A nanobody against a DUF6650 family protein

A site that mixes greasy side chains with charged and polar groups poses a chemical problem: a binder must cover the former without stripping water from the latter and leaving them unpaired. The site here, built from helices and a proline-rich loop, belongs to a DUF6650 family protein from Streptosporangiaceae, possibly represented by just one domain.

Target sequence: MGRIPYEITGISTSLFGIQWQKKDTDRKIAHEVIIFLEDRRLLFGDRHVDDEAHCVQSAIQIRAFITEQLKRHKMGRELCLALKAMRSACRHFVDVAGPQGENFGYRMGPIGANRFGLALGDLRAQMGFYIATIATQYKIEVDDDLSTILPPPPKDEDGDPSWLPGFGGQQGDS

Starting nanobody: QVQLQESGGGLVQPGGSLRLSCAASGTISSLNILGWYRQAPGKERELVASILTPRLTMYAESVEGRFTISRDNVKNTLYLQMNSLKPEDTAMYYCRDFQSNSWGQGTQVTVSS

Modelled complex:
């Protein structure tokens, strides 16, 4: 008399297969998001002194991309929350700038230029935190350009980075 | 939607320490970035420190090594431990919840002999 394994019933597949697929799917989604963000000069390029409208349009593109990822995929709660937080940061940047960047325009004089720099720095700082969270959680490397906006890695007692990726995965204290 | 209240400011001698607290009312997600800013008279407001998780923090160069930001998600409170205080640390200190763009009213820190 043999045992009837759960794998033959639809119930047993939900215990192993679904959980494994959700984990792999989340990492794949996170990787695609980071690849997309690596091509957004809004996040790391030199401050484009006359490109306020271009920066706003790029922020709108990030919002649209994230919305599409949220619509197309089921993902774990933490990844979903991180993506929504990034979209919200971009939405706030557009709200401050106006839909054409008009609130940053040169007609505002030094106040406009100062507002652009503060708003852009604020966006980059927020995005940097969420990108670092995703990259650490899913062990995804970030290219040199985008990594410039990430918070510094936490340091161990010797001052060495404790979360930086190394060969073979993790490099805690080394 | 989120209301923030700072406390812990005061007058301190150079080399002294203060601990600022920021109590939040309302819902703050564990994925909210919280931060401390400061503004000295006649100067622009500047970010002093920000935190998402205990291991993901960012500090201004001028305070690195002297200040420590932390958060208690159970008490819904943000902290700034300020050690080795200098006269140039004199400012009004504000806490901020980045996601709601909420600011506290500020607490004055004065470092003088």
């Amino acid at each position: 008399m043999g045992r009837i394994p759960y794998e033959i019933t639809g119930i047993s597949t939900s215990l192993f297969g679904i959980q494994w697929q959700k984990k792999d799917t989340d990492r794949k989604i996170a990787h695609e998001v980071i690849i997309f963000l690596e091509d957004r000069r809004l996040l790391f390029g030199d401050r484009h002194v006359d490109d306020e409208a271009h920066c706003v349009q790029s922020a709108i593109q990030i919002r649209a991309f994230i919305t599409e990822q949220l619509k197309r995929h089921k993902m774990g709660r933490e990844l979903c929350l991180a993506l929504k937080a990034m979209r919200s940061a971009c939405r706030h940047f557009v709200d401050v700038a106006g839909p054409q960047g008009e609130n940053f325009g040169y007609r505002m004089g030094p106040i406009g230029a100062n507002r652009f720099g503060l708003a852009l720095g604020d966006l980059r700082a927020q995005m940097g935190f969420y990108i670092a969270t995703i990259a650490t959680q899913y062990k995804i490397e970030v290219d040199d350009d985008l990594s410039t906006i990430l918070p510094p890695p936490p340091k161990d007692e010797d001052g060495d980075p404790s979360w930086l990726p190394g060969f073979g995965g993790q490099q805690g204290d080394s | 939607q989120v209301q923030l209240q700072e406390s812990g400011g005061g007058l301190v001698q150079p080399g002294g320490s203060l601990r600022l607290s920021c109590a939040a009312s309302g819902t703050i997600s564990s994925l909210n970035i919280l931060g401390w800013y400061r503004q000295a008279p006649g100067k622009e407001r500047e970010l002093v420190a920000s935190i998402l998780t205990p291991r993901l923090t960012m500090y201004a160069e001028s305070v690195e090594g002297r200040f420590t930001i932390s958060r208690d998600n159970v008490k819904n409170t943000l902290y700034l431990q300020m050690n080795s205080l200098k006269p140039e640390d004199t400012a009004m200190y504000y806490c901020r919840d980045f996601q709601s763009n909420s600011w506290g009213q500020g607490t004055q820190v004065t470092v003088s002999s």

All structures and binding changes described here were predicted by computation, and none was measured. Residues are numbered sequentially along each chain, without an antibody numbering scheme. Each trial was built on and compared with the best design so far, called the reference.

Trial 1. The CDR1 mutation p.Leu31Pro had a strongly negative predicted effect. Leucine had rested against the target's Leu81 while its backbone hydrogen-bonded to target Tyr130, and the variant could not be placed reliably. Proline lacks an amide hydrogen and restricts the backbone, either of which may have disrupted that bond.

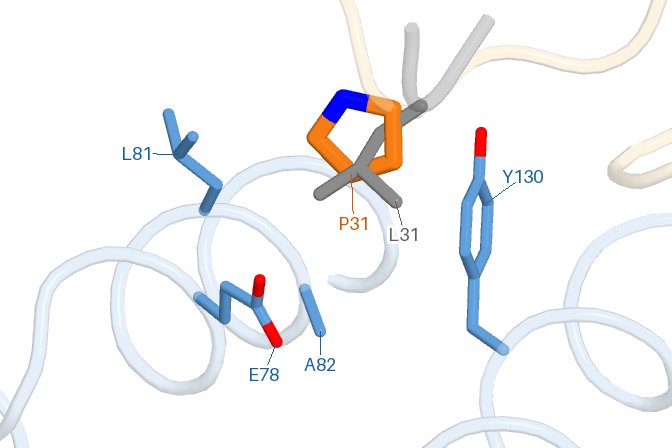
The p.Leu31Pro variant laid onto the earlier pose near target Leu81 and Tyr130, with the old side chain gray, the new one orange and target residues blue. Throughout, dashed lines are the polar contacts of just the one model drawn; some don't hold up in repeat predictions, and the text doesn't count them.

Trial 2. For p.Leu31Phe, the predicted effect was neutral. The ring kept the Leu81 contact and the backbone bond, and also lay against the target's Ala82 and Tyr130. There seemed to be room for a larger hydrophobic group, but no reward for it, so leucine stayed.

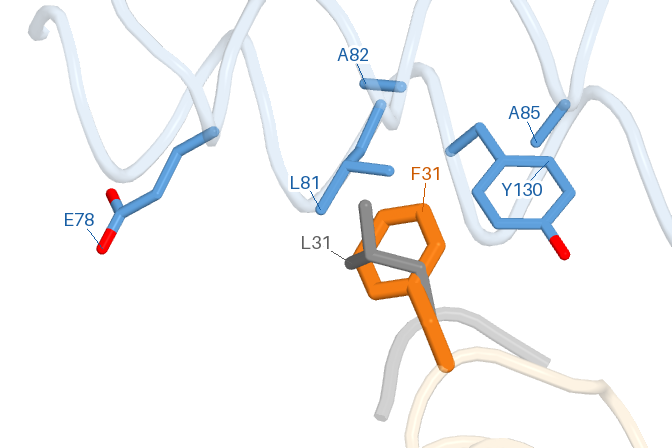
The p.Leu31Phe mutation beside target Leu81, Ala82 and Tyr130.

Trial 3. In CDR3, p.Asn101His gave a positive predicted effect. Asparagine had simply leaned on the target's His92, whereas histidine both packed against it and formed a hydrogen bond. That added bond plausibly helped in this pose, and the variant became the reference.

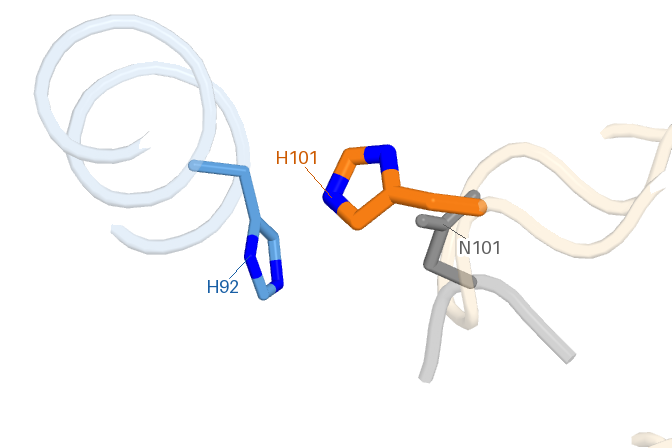
The p.Asn101His mutation beside target His92.

Trial 4. With p.Gln99Ser, also in CDR3, predicted binding was essentially unchanged. Glutamine had hydrogen-bonded to the target's Tyr130, which the shorter serine only grazed. Elsewhere, binder Arg55 gained contact with target Lys155. The lost bond was either minor or offset, and Gln99 was retained.

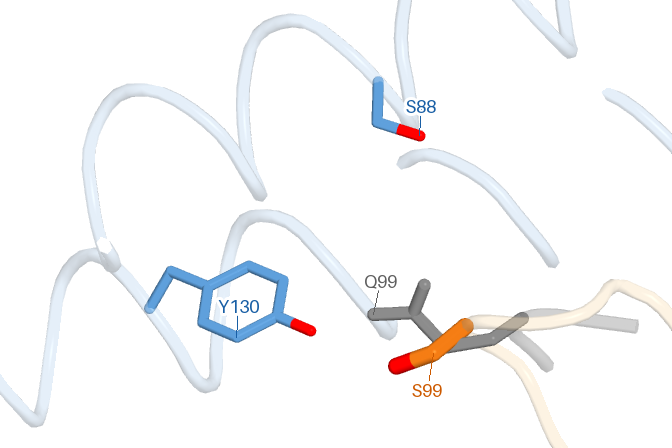
The p.Gln99Ser mutation near target Ser88 and Tyr130.

Trial 5. Together, p.Ile33Pro in CDR1 and p.Met58Arg in CDR2 had a positive predicted effect. Proline covered the same target residues as isoleucine: Gln126, Phe129 and Tyr130. Methionine had lain against the target's Leu150 and Pro151; arginine packed against Ile149 and Pro151 and hydrogen-bonded to the backbone of Thr148, Ile149 and Leu150. Carbonyls exposed where a helix ends are natural partners for its guanidinium group. The pose also shifted, with binder Gln99 bonding to target Gln126 and binder Phe98 leaving target Asp122. Neither mutation could be credited alone, and both entered the reference.

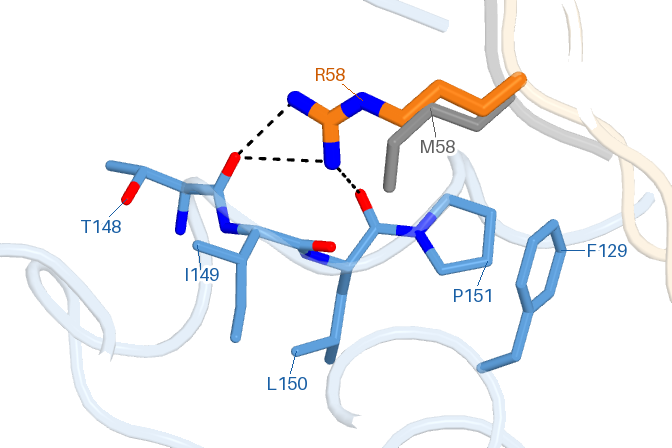
The p.Met58Arg mutation beside target Thr148, Ile149, Leu150 and Pro151.

Trial 6. The predicted effect of the CDR2 pair p.Ile51Leu and p.Leu56Val was strongly negative. Leu56 had packed against the target's Phe129, while Ile51 had only brushed it, and the variant had no dependable pose. The shorter valine may have left that ring poorly covered, although the two changes were not separated.

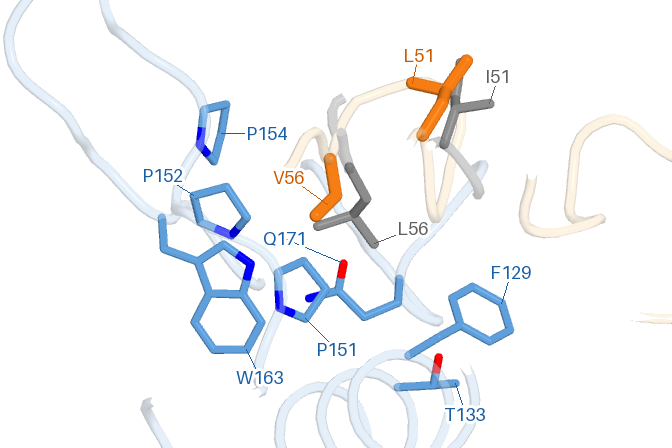
The p.Leu56Val and p.Ile51Leu mutations near target Phe129, Pro151 and Pro154.

Trial 7. Combining p.Pro33Gly with p.Leu52Thr in CDR2 also produced a large negative predicted effect. Both original residues had pressed on the target's Phe129, and Pro33 on Gln126 and Tyr130 too. No convincing complex emerged. Both mutations removed nonpolar surface and glycine added flexibility, so either or both could have been responsible.

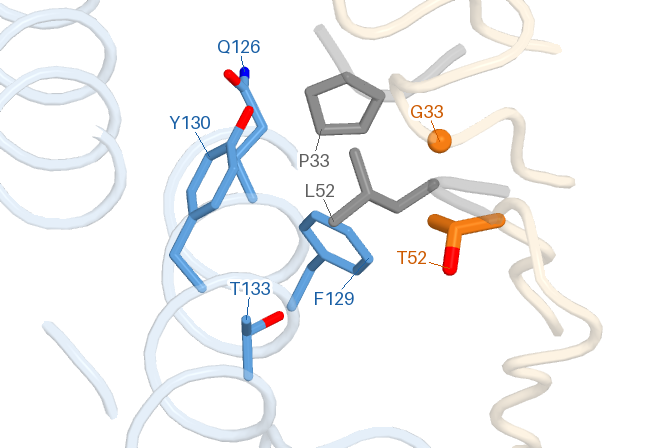
The p.Pro33Gly and p.Leu52Thr mutations near target Gln126, Phe129 and Tyr130.

Trial 8. For p.Arg58Tyr, the predicted effect was sharply negative. Arginine's bonds to the target backbone from Thr148 to Leu150 disappeared, as did its packing, and tyrosine made only glancing contact with target Phe129. Binder Gln99 also lost its bond to target Gln126. A rigid ring with one hydroxyl apparently could not replace a long, flexible hydrogen-bond donor.

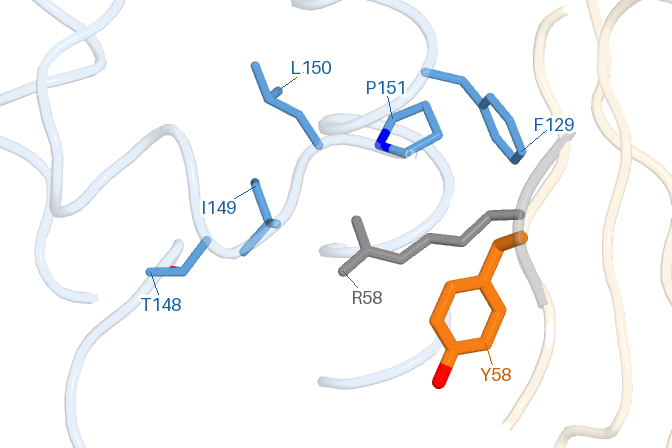
The p.Arg58Tyr mutation near target Phe129 and the stretch from Thr148 to Pro151.

Trial 9. The CDR3 mutation p.Phe98Leu was predicted to make little difference. Phenylalanine had covered the target's Ala125 and Gln126; leucine kept the Gln126 contact and bonded to that residue through the backbone. An aromatic ring therefore seemed optional here, though Phe98 remained in the reference.

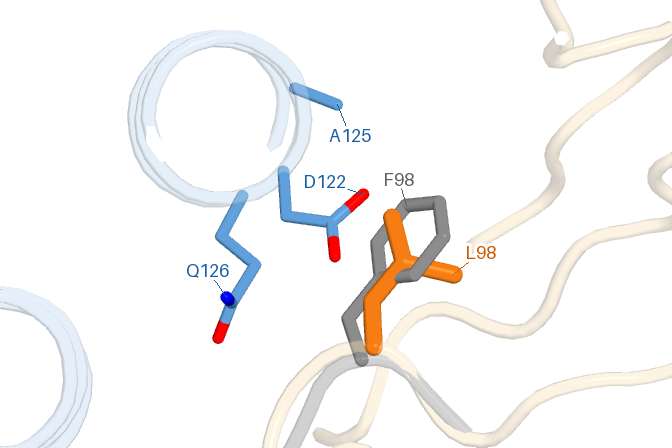
The p.Phe98Leu mutation near target Asp122, Ala125 and Gln126.

Trial 10. In CDR2, p.Ser50Phe had a severely negative predicted effect. The small serine had sat directly against the target's Phe129, and the variant could not be positioned with confidence. Pairing aromatic rings can be favorable, but this position probably had no space for one.

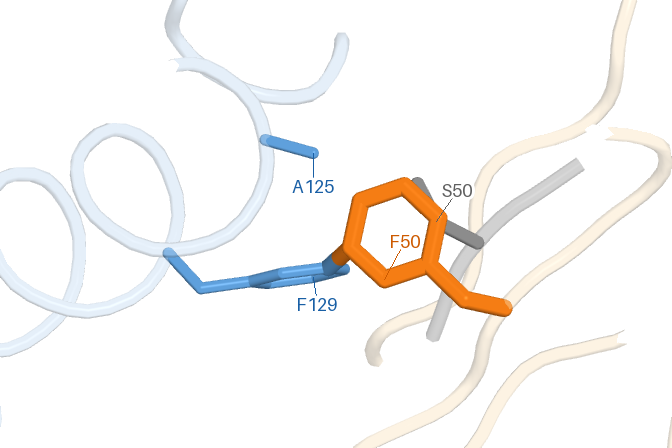
The p.Ser50Phe mutation near target Ala125 and Phe129.

Trial 11. A large negative predicted effect followed p.Arg55Val in CDR2 combined with p.Phe98Gln. Arginine had packed against the target's Pro154 and hydrogen-bonded to the backbone of its Lys155, while phenylalanine had covered target Ala125 and Gln126. With no reliable pose, the loss could not be assigned to the branched valine or the polar glutamine.

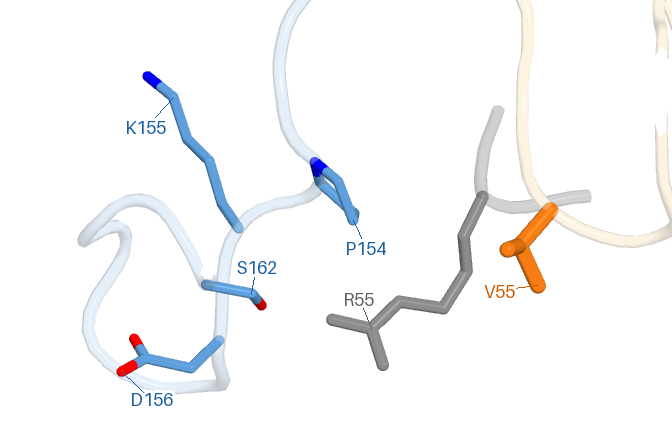
The p.Arg55Val variant laid onto the earlier pose near target Pro154, Lys155 and Asp156.

Trial 12. The reversion p.His101Asn was neutral in its predicted effect. In this reference, histidine packed against the target's His92 without a hydrogen bond, whereas the restored asparagine made one. Histidine's earlier advantage thus seemed to depend on the pose, which had shifted in trial 5. His101 was kept.

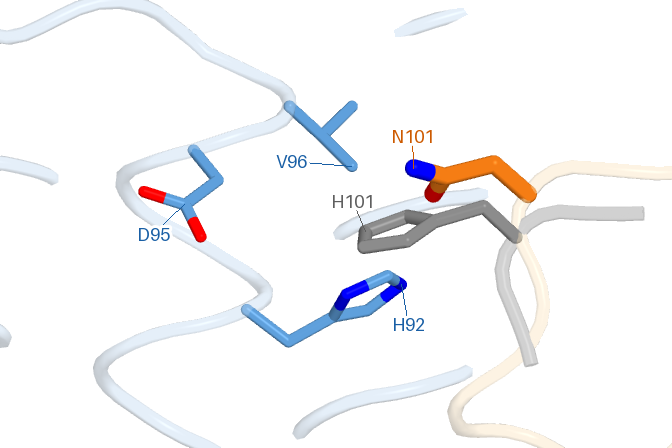
The p.His101Asn mutation near target His92, Asp95 and Val96.

Trial 13. Pairing p.Leu56Ala with p.Phe98Asp made the predicted effect strongly negative. Leucine had covered the target's Phe129 and phenylalanine its Ala125 and Gln126, and the variant yielded no trustworthy pose. Alanine may have opened a gap, and aspartate may have been repelled by nearby target Asp122, but neither was tested alone.

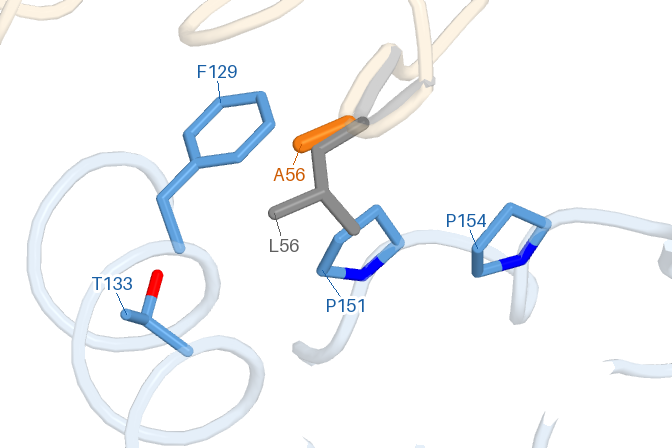
The p.Leu56Ala variant laid onto the earlier pose near target Phe129, Pro151 and Pro154.

Trial 14. For p.Ser100Gly in CDR3, the predicted effect was positive. Serine had made no consistent contact, and glycine scarcely reached the target's His92, so direct contacts explained little. Binder Phe98, however, regained its packing against target Asp122. Glycine's backbone freedom may have let the loop settle better, and this variant became the reference.

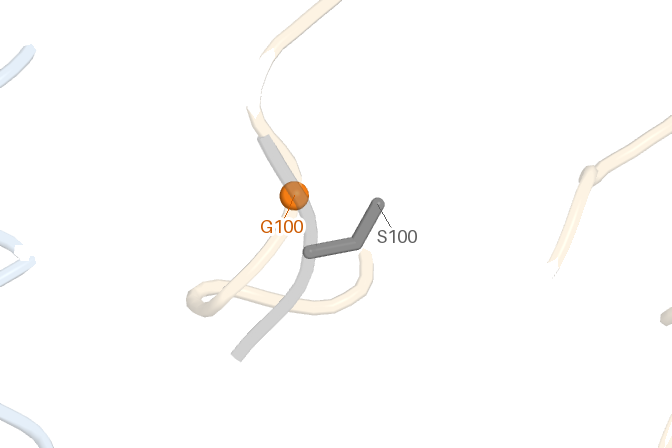
The p.Ser100Gly mutation, with no target residue close enough to be drawn.

Trial 15. No appreciable predicted effect came from p.Ile51Thr. Both side chains merely skimmed the target's Phe129, and isoleucine stayed. This tolerance made Leu56 the likelier source of the loss in trial 6, though without proof, since threonine preserves isoleucine's branching near the backbone and leucine does not.

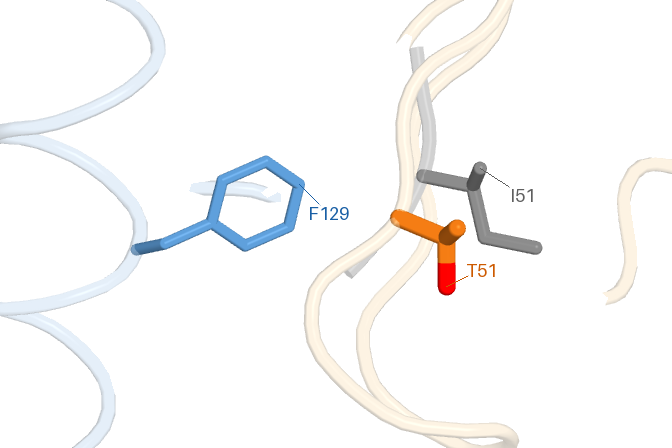
The p.Ile51Thr mutation near target Phe129.

Trial 16. With p.Arg55Ser, predicted binding held roughly steady. Serine kept the contact with the target's Pro154 but lost the bond to the Lys155 backbone, suggesting that this bond contributed little. The reference was unchanged.

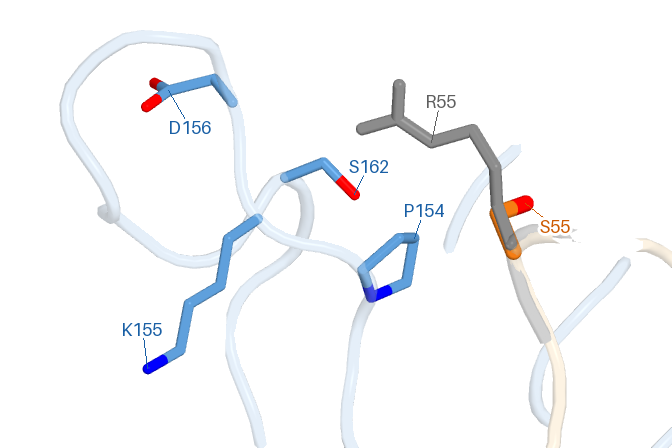
The p.Arg55Ser mutation near target Pro154, Lys155 and Asp156.

Trial 17. The predicted effect of p.Arg55Asn was likewise neutral. Asparagine also rested on the target's Pro154 without the Lys155 bond, and Arg55 stayed. Losing arginine was therefore unlikely to explain trial 11 by itself, which left valine's particular shape, the change at position 98, or both.

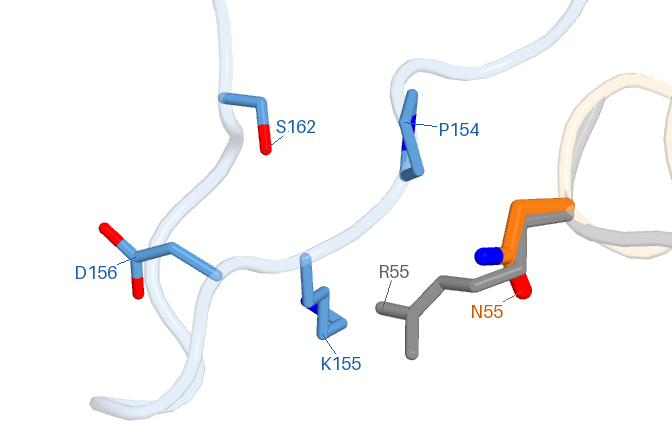
The p.Arg55Asn mutation near target Pro154, Lys155 and Asp156.

The best design overall was that of trial 14, carrying p.Ile33Pro, p.Met58Arg, p.Ser100Gly and p.Asn101His. Its predicted binding was far better than the starting nanobody's, although its modelled interface was only moderately certain.

Final nanobody: QVQLQESGGGLVQPGGSLRLSCAASGTISSLNPLGWYRQAPGKERELVASILTPRLTRYAESVEGRFTISRDNVKNTLYLQMNSLKPEDTAMYYCRDFQGHSWGQGTQVTVSS

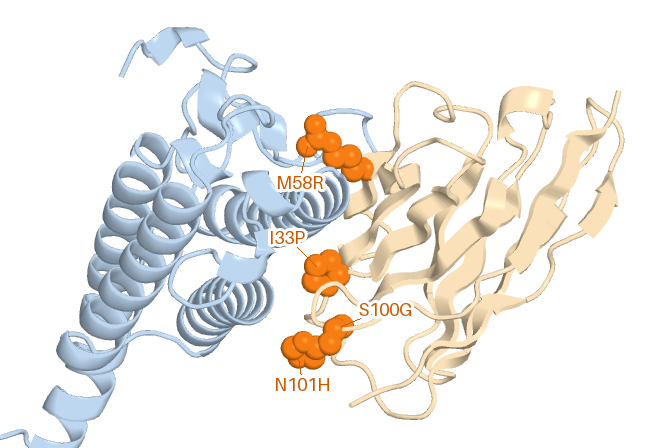
The whole final complex, with the target pale blue, the binder pale orange and side chains that differ from the start as orange spheres.

The predictions favored a close, largely nonpolar fit around the target's Phe129, supplied by binder Pro33, Leu52 and Leu56 with a small Ser50. Beside it, they favored arginine at binder position 58 to bond with the target backbone from Thr148 to Leu150. Binder positions 31 and 98 each accepted leucine or phenylalanine, and glycine was preferred to serine at 100. Binder position 101 accepted histidine or asparagine opposite target His92, and 55 accepted arginine, serine or asparagine.

Other modelled contacts went untested: binder Arg96 formed a salt bridge with target Asp122, framework Tyr37 hydrogen-bonded to the same aspartate, and framework Trp103 rested on target Leu118.

The predictions argued against proline at binder position 31, a bulky ring at 50 and tyrosine at 58. Less certainly, because those mutations came in pairs, they also discouraged trimming the side chains at 33, 52 or 56 and placing a polar or acidic group at 98.